# Antibody recognition of the molybdopterin synthase sulfur carrier subunit

The surface covered by the antibody was a patch of strands rich in phenylalanine, bordered by a loop bearing histidine, threonine and tyrosine and by the C-terminal tail. It belonged to the molybdopterin synthase sulfur carrier subunit of a Gammaproteobacteria bacterium.

Target sequence: MQLMSNTNEITVFYFGSIGDHKQSLPSKYSFEKDYTTGKLWNELQSKIDYSGEILVAVNHTYVDMKYVLKHGDEVAFFPPVTGG

Starting antibody Fv: VH: DVQLQESGPSLVKPSQTLSLTCSVTGDSPSYDMYSWIRKFPGNRLEYMGYVIENVYKGYNPSLKSRISITRDTSKNQYYLDLNSVTTEDTATYYCANGPGEYWGQGTLVTVSA VL: DIVLTQSPATLSVTPGNSVSLSCRASQSVDSFLHWYQQKSHESPRLLIKAASTRVSGIPSRFSGSGSGTDFTLSINSVETEDFGMYFCQQIKQMPGTFGGGTKLEIK

Predicted complex (target, then binder):
């Protein structure tokens, strides 16, 4: 049996008012092709009623919505409130 | 508004673990993020690390194997543990919330034999 | 690590005059830069967040500008209470490094 090695997995964290929806959102996310933070957010946002602005960090660095996700990345979504 | 206060020993011997507590009163207006920062003699500031909601932690790579930051929401406290200290760890240690809008008063920790 | 270089190291000014303090990053931090004031025996005080947003309660004579690698803190008509140390900090990536500071002192 040959294992399929093309699957990527990331861990996703949700904070602040975004975290109020985490029962409807995955803590692990899998994808098989190049996938951006923007595509990820669009898919996650479609599952919840959240319309606010967000910041996204990957591996403790703020990134824009064009960042290409890699296997093992830690992704965090924040509302842009008074906090960093 | 939130208020922060550091507590712990002012003198620690080399090779020991430096353990500090930050006590938090009041309510943060956003998510539960807290940081430790230290100021060395000579006015150099170093960001040590943070914890968000006790699940997401980031540490300065220069401290990576020696530092642990933890949060106890039931006591409204968070903690710094810095292992294997040397005299170069002598500094004033601050706890702060999120982006640094609220800081504790700072506590001087001297590492000396 | 992203290095922040602040200049000048010391700035002597007569109250009433205006000054500008420089912070230069070794690589782009977008607008993820904060400015702090620290007076003797006090904790740092956040003045400006995200390069240009003045924190509530900070006097309007303080303003921040810049993005990318070059940032400026301006103080119009310096008052005697403004003397002390000023630090920039980038929060783009860990570790959130600080600049070496500019000392603002009375001329």
């Amino acid at each position: 049996m040959q294992l399929m090695s093309n699957t990527n997995e990331i861990t996703v964290f949700y904070f602040g008012s975004i975290g109020d929806h985490k029962q409807s959102l995955p803590s692990k996310y899998s994808f098989e092709k190049d996938y951006t933070t923007g595509k990820l957010w669009n898919e996650l946002q479609s599952k919840i009623d959240y319309s606010g602005e967000i910041l996204v960090a990957v591996n403790h660095t703020y990134v824009d919505m064009k960042y290409v996700l890699k296997h093992g990345d830690e992704v965090a979504f924040f509302p842009p409130v008074t906090g960093g | 508004d939130v208020q922060l206060q550091e507590s712990g020993p002012s003198l620690v011997k080399p090779s020991q673990t430096l353990s500090l507590t930050c006590s938090v009163t009041g309510d943060s207006p956003s998510y539960d993020m807290y940081s430790w920062i230290r100021k060395f003699p000579g006015n150099r500031l170093e960001y040590m690390g943070y914890v968000i909601e006790n699940v997401y932690k980031g540490y300065n790579p220069s401290l990576k194997s020696r530092i642990s930051i933890t949060r106890d929401t039931s006591k409204n406290q968070y903690y710094l543990d810095l292992n294997s200290v040397t005299t170069e760890d002598t500094a004033t240690y601050y706890c702060a919330n999120g982006p640094g809008e609220y800081w504790g008063q700072g506590t001087l920790v001297t590492v000396s034999a | 690590d992203i290095v922040l270089t602040q200049s000048p190291a010391t700035l002597s000014v007569t109250p009433g005059n205006s000054v500008s303090l420089s912070c230069r990053a070794s690589q782009s931090v977008d607008s993820f830069l904060h400015w702090y004031q620290q007076k003797s025996h006090e904790s740092p005080r956040l003045l400006i967040k995200a390069a240009s947003t003045r924190v509530s309660g900070i006097p309007s004579r303080f303003s921040g500008s810049g993005s990318g690698t070059d940032f400026t803190l301006s103080i119009n008509s310096v008052e005697t209470e403004d003397f002390g140390m000023y630090f920039c900090q980038q929060i783009k990536q860990m570790p959130g490094t600080f600049g070496g500071g500019t000392k603002l002192e009375i001329k």

Antibody residues are labelled heavy or light and numbered sequentially along each chain; all others belong to the target. Each step altered the template, meaning the best design up to that point. All structures, and all verdicts on whether binding rose, fell or held, came from computation rather than measurement.

## Heavy Y31E

The replacement heavy Y31E, in CDR-H1, was computed to be unfavorable. The tyrosine had rested against target F15, G16, F78, P79 and V81, a largely nonpolar group. The variant could not be placed reliably, but a carboxylate would plausibly be costly to bury in such surroundings. The starting design remained the template.

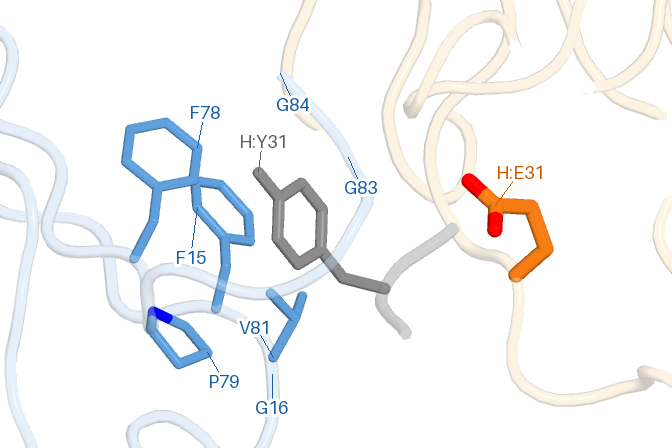
Heavy Y31E laid onto the earlier pose, with the old side chain gray, the new one orange, and target residues including F15, F78, P79 and V81 blue. In every panel, a dashed line is a polar contact in that particular model; only those that persist from model to model count as bonds in the text.

## Heavy E101H and light F32W

Together, heavy E101H and light F32W were computed to be strongly unfavorable and were dropped. Heavy E101, in CDR-H3, had made no lasting target contact, while light F32, in CDR-L1, had leaned on target Y62. No dependable model of the complex emerged. The larger indole may have crowded Y62, or the lost charge may have disturbed CDR-H3; the two effects could not be separated.

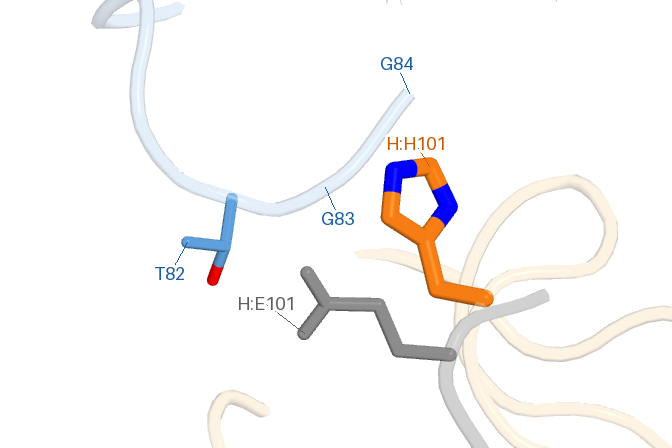
Heavy E101H laid onto the earlier pose, with target T82, G83 and G84.

## Light K92D

Light K92D, in CDR-L3, was also computed to be strongly unfavorable. The lysine residue had hydrogen-bonded to the backbone of target Y62, including a link between the two main chains. Aspartate could in principle keep that link, so its short reach or reversed charge may have been responsible, although the variant's placement was uncertain. Lysine stayed.

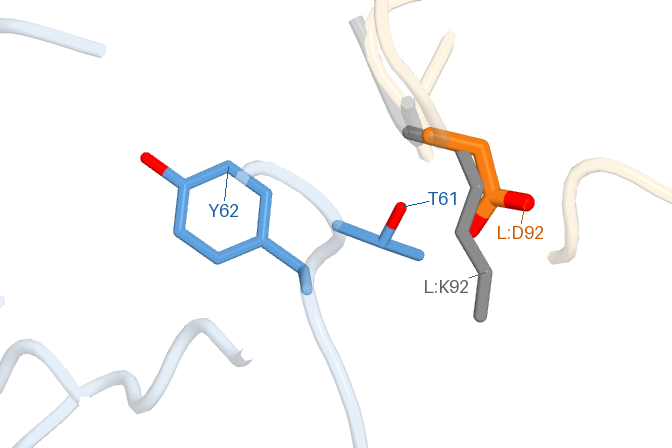
Light K92D laid onto the earlier pose, with target T61 and Y62.

## Heavy Y50R and light P95T

The next step combined heavy Y50R in CDR-H2 with light P95T in CDR-L3. It was computed to be favorable, and both replacements entered the template.

Neither new residue touched the target consistently, and the hydrogen bond from heavy Y50 to target H60 disappeared. The gains lay elsewhere: heavy E53 bonded to the backbone of target G16, heavy Y56 reached F78, and light M94 settled against H60, while light Q93 left T61. This suggested an indirect adjustment of the loops, which this step alone could not assign to either replacement.

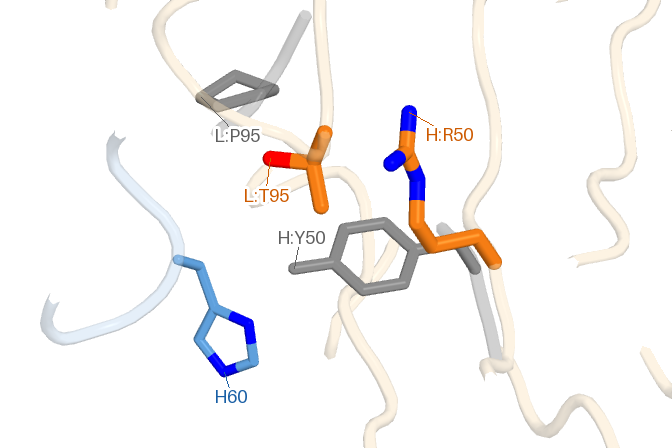
Heavy Y50R and light P95T, with target H60.

## Heavy R50Y

Restoring tyrosine through heavy R50Y was computed to be favorable. Where arginine had found no steady partner, the phenol again hydrogen-bonded to target H60, apparently outweighing the loss of packing between heavy Y31 and target G16 and between heavy Y56 and target F78. The new template retained only light P95T, which pointed to that replacement as the source of the preceding gain.

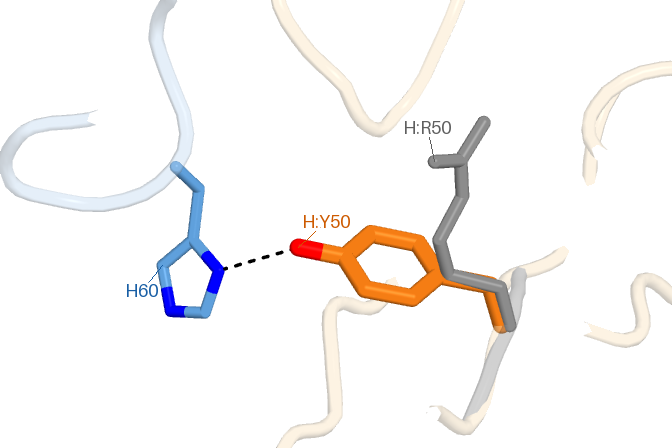
Heavy R50Y, with target H60.

## Heavy E53Y

Heavy E53Y, in CDR-H2, was computed to be roughly neutral and was not adopted. Tyrosine lay against target F15 as glutamate had, while heavy V55 lost its contact with that ring. The added aromatic surface may simply have traded one contact for another.

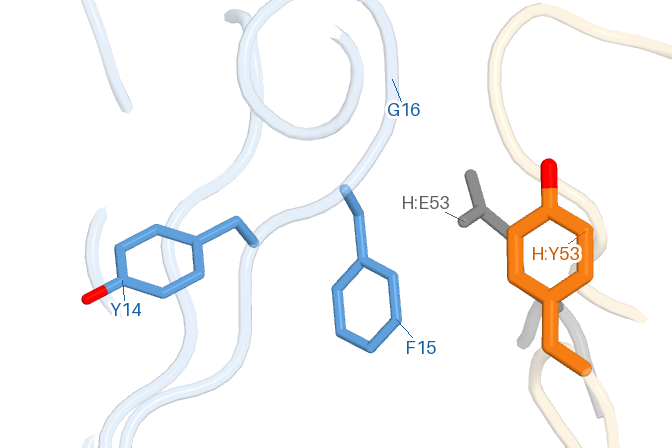
Heavy E53Y, with target Y14, F15 and G16.

## Heavy Y56N and heavy G58A

The CDR-H2 pair heavy Y56N and heavy G58A was computed to be strongly unfavorable, leaving the template unchanged. The tyrosine had spanned target F13, F15, H60 and A76 and hydrogen-bonded to H60; asparagine reached only F15. Alanine pressed against H60, which glycine had merely grazed. Loss of the broad ring seemed the likelier cause, although crowding by the new methyl group could not be excluded.

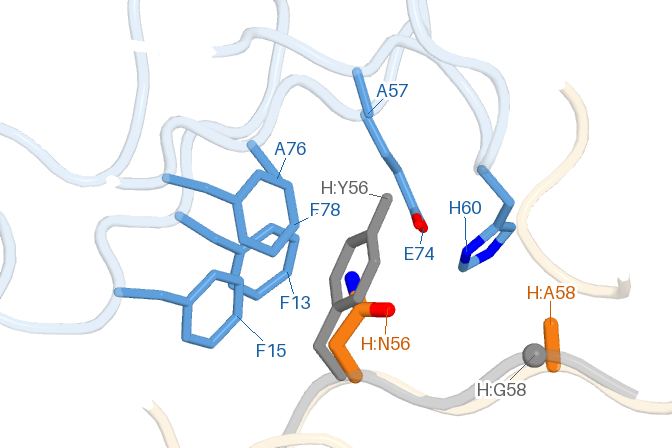
Heavy Y56N and heavy G58A, with target residues including F13, F15, H60 and A76.

## Heavy Y50V

For heavy Y50V, the computed effect was unfavorable. Valine, short and without a polar group, gave up the hydrogen bond to target H60 and made no steady contact of its own. New packing of heavy Y31 on target G16 and heavy P99 on target V81 apparently failed to compensate, and tyrosine was kept.

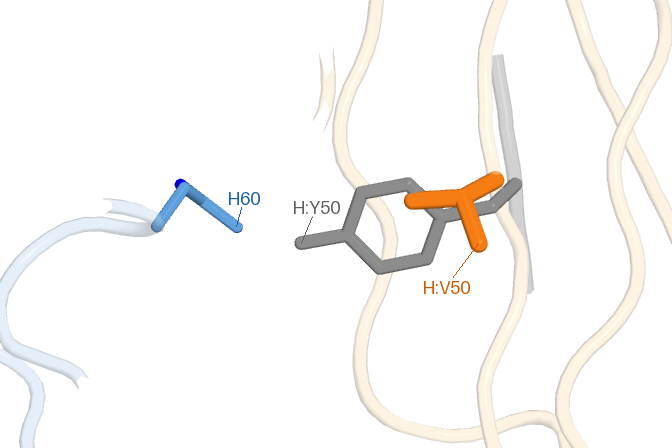
Heavy Y50V, with target H60.

## Heavy Y50S

Heavy Y50S was computed to be strongly unfavorable and was likewise set aside. Serine offered a hydroxyl but did not engage target H60. Tyrosine's value therefore seemed to lie in holding that group at the end of a long, rigid side chain, which may also have supported the neighboring loops.

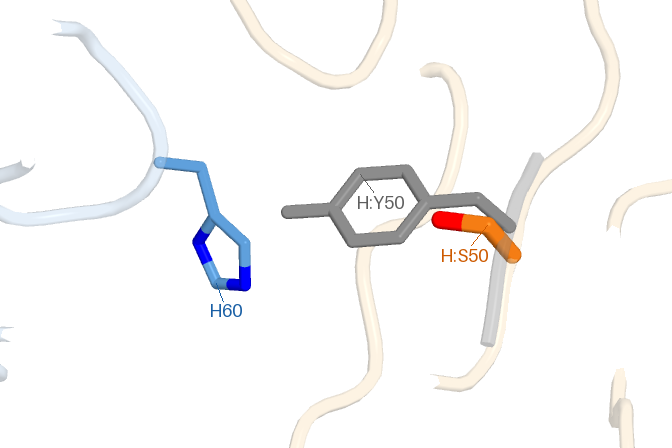
Heavy Y50S, with target H60.

## Heavy I52V and heavy E53G

Trimming CDR-H2 with heavy I52V and heavy E53G was computed to make little difference. Valine preserved isoleucine's contacts with target F15 and F78, whereas the new glycine and nearby heavy V55 no longer engaged F15. Those lost contacts appeared dispensable, at least in this combination. Neither replacement was carried forward.

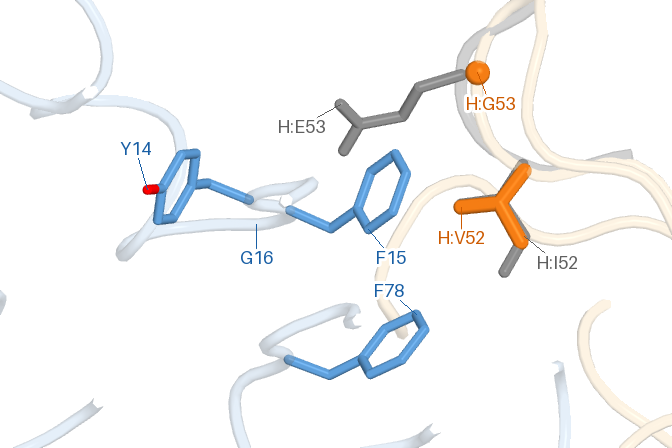
Heavy I52V and heavy E53G, with target Y14, F15, G16 and F78.

## Heavy V55Y

In the same loop, heavy V55Y was computed to be essentially neutral. Valine had touched target F15, and tyrosine extended to F13 as well. The wider contact brought no predicted gain in binding, so the template kept valine.

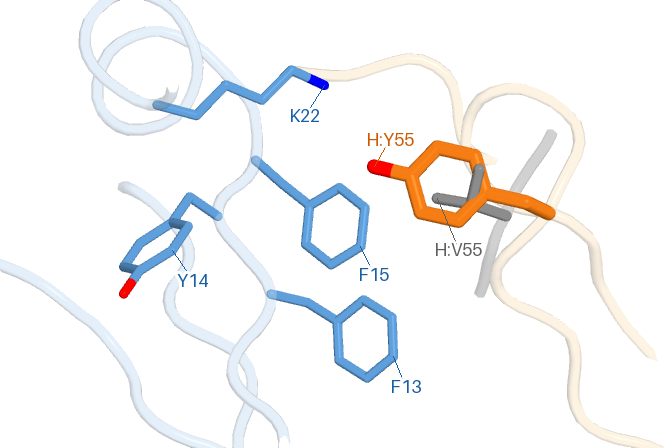
Heavy V55Y, with target F13, Y14, F15 and K22.

## Heavy I52L and heavy Y56P

Heavy I52L with heavy Y56P was computed to be strongly unfavorable and was discarded. The isoleucine had covered target F15 and F78, and the tyrosine F13, F15, H60 and A76; the variant had no trustworthy bound arrangement. Proline removed the aromatic ring and may have distorted the loop, though leucine's different branching could also have contributed.

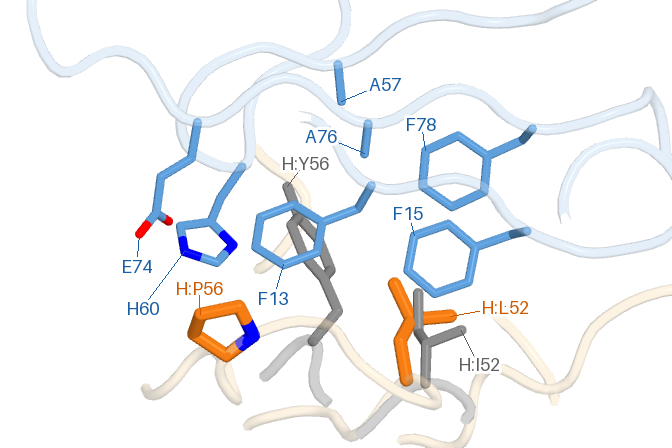
Heavy I52L and heavy Y56P, with target residues including F13, F15, H60 and F78.

## Heavy Y56R

On its own, heavy Y56R was computed to be strongly unfavorable. Arginine still lay along target F13, F15 and H60 and formed a salt bridge with E74, but it lost the A76 contact and the hydrogen bond to H60. A flexible, charged chain seemed a poor substitute for a flat ring on this nonpolar patch, even with an acidic partner. Tyrosine remained.

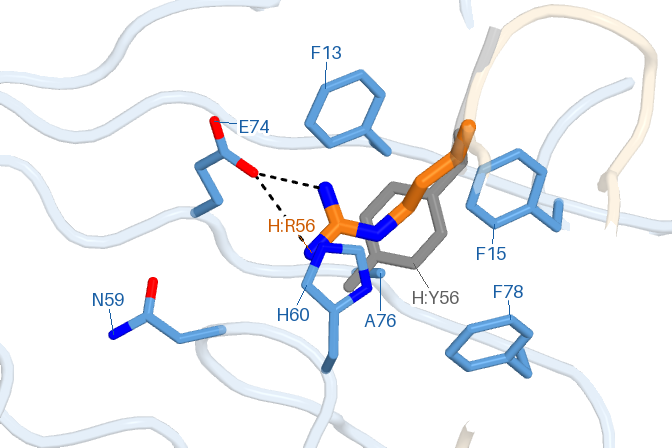
Heavy Y56R, with target residues including F13, F15, H60 and E74.

## Heavy Y50R and light K49S

Heavy Y50R, paired this time with the framework replacement light K49S, was computed to be unfavorable and was not retained. Arginine exchanged tyrosine's bond to target H60 for one to the backbone of G84. Light K49 had only brushed target T82, and serine made no stable contact. Heavy Y31 gained packing on target G16, as did light M94 on A57. The result agreed with the earlier preference for tyrosine, but the serine's share was unresolved.

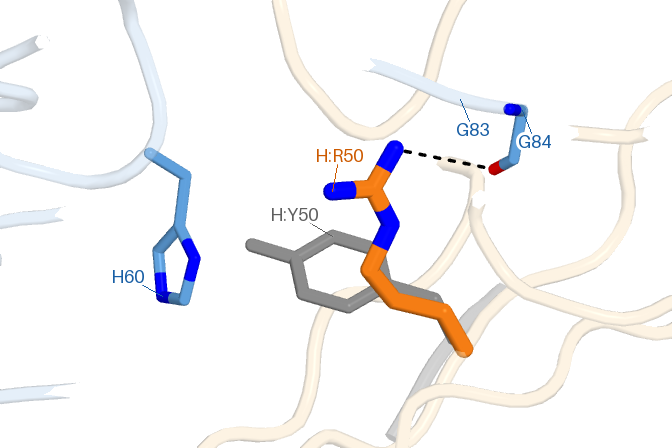
Heavy Y50R, with target H60, G83 and G84.

## Heavy Y56F

Removing a hydroxyl through heavy Y56F was computed to be about neutral, and the template stood. Phenylalanine kept the packing against target F13, F15, H60 and A76 without the hydrogen bond to H60. The ring thus appeared to supply most of this position's contribution.

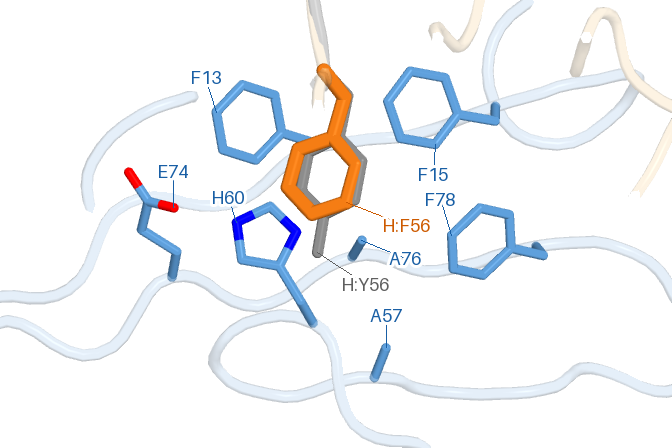
Heavy Y56F, with target residues including F13, F15, H60 and A76.

## The resulting design

The best design overall had this sequence: VH: DVQLQESGPSLVKPSQTLSLTCSVTGDSPSYDMYSWIRKFPGNRLEYMGYVIENVYKGYNPSLKSRISITRDTSKNQYYLDLNSVTTEDTATYYCANGPGEYWGQGTLVTVSA VL: DIVLTQSPATLSVTPGNSVSLSCRASQSVDSFLHWYQQKSHESPRLLIKAASTRVSGIPSRFSGSGSGTDFTLSINSVETEDFGMYFCQQIKQMTGTFGGGTKLEIK

It differed from the start only by light P95T, yet the change was computed to be strongly favorable, with moderate confidence in the modelled interface. Direct contact by the threonine did not explain the gain. Its neighbor, light M94, now packed against target H60, Y62 and F78, so replacing proline may have let CDR-L3 settle more closely.

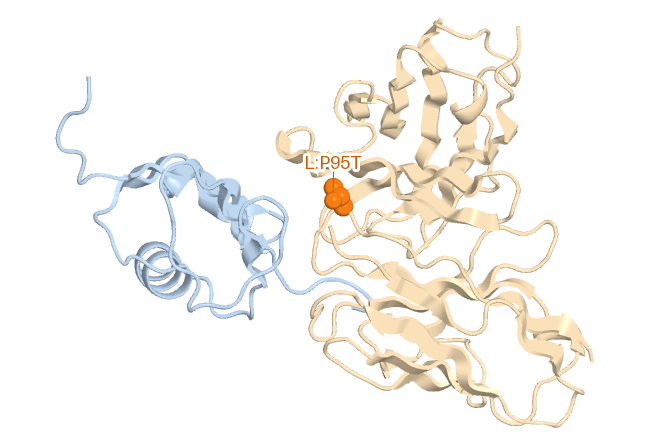
The final complex, with the target pale blue, the antibody pale orange and the side chain introduced by light P95T as orange spheres.

## What the target asked of a binder

Over the phenylalanine patch, the predictions favored an aromatic ring at heavy 56, either tyrosine or phenylalanine, with tyrosine at heavy 31 and a branched nonpolar residue such as isoleucine at heavy 52. Along the target's H60 to Y62 loop, they favored tyrosine at heavy 50, lysine at light 92, main-chain pairing through light K92 and light M94, and threonine over proline at light 95. Heavy 53 and heavy 55 tolerated the replacements tried but gained nothing from added bulk.

The predictions argued against acidic residues at heavy 31 or light 92, small residues or arginine at heavy 50, and loss of the ring at heavy 56, even in exchange for a salt bridge.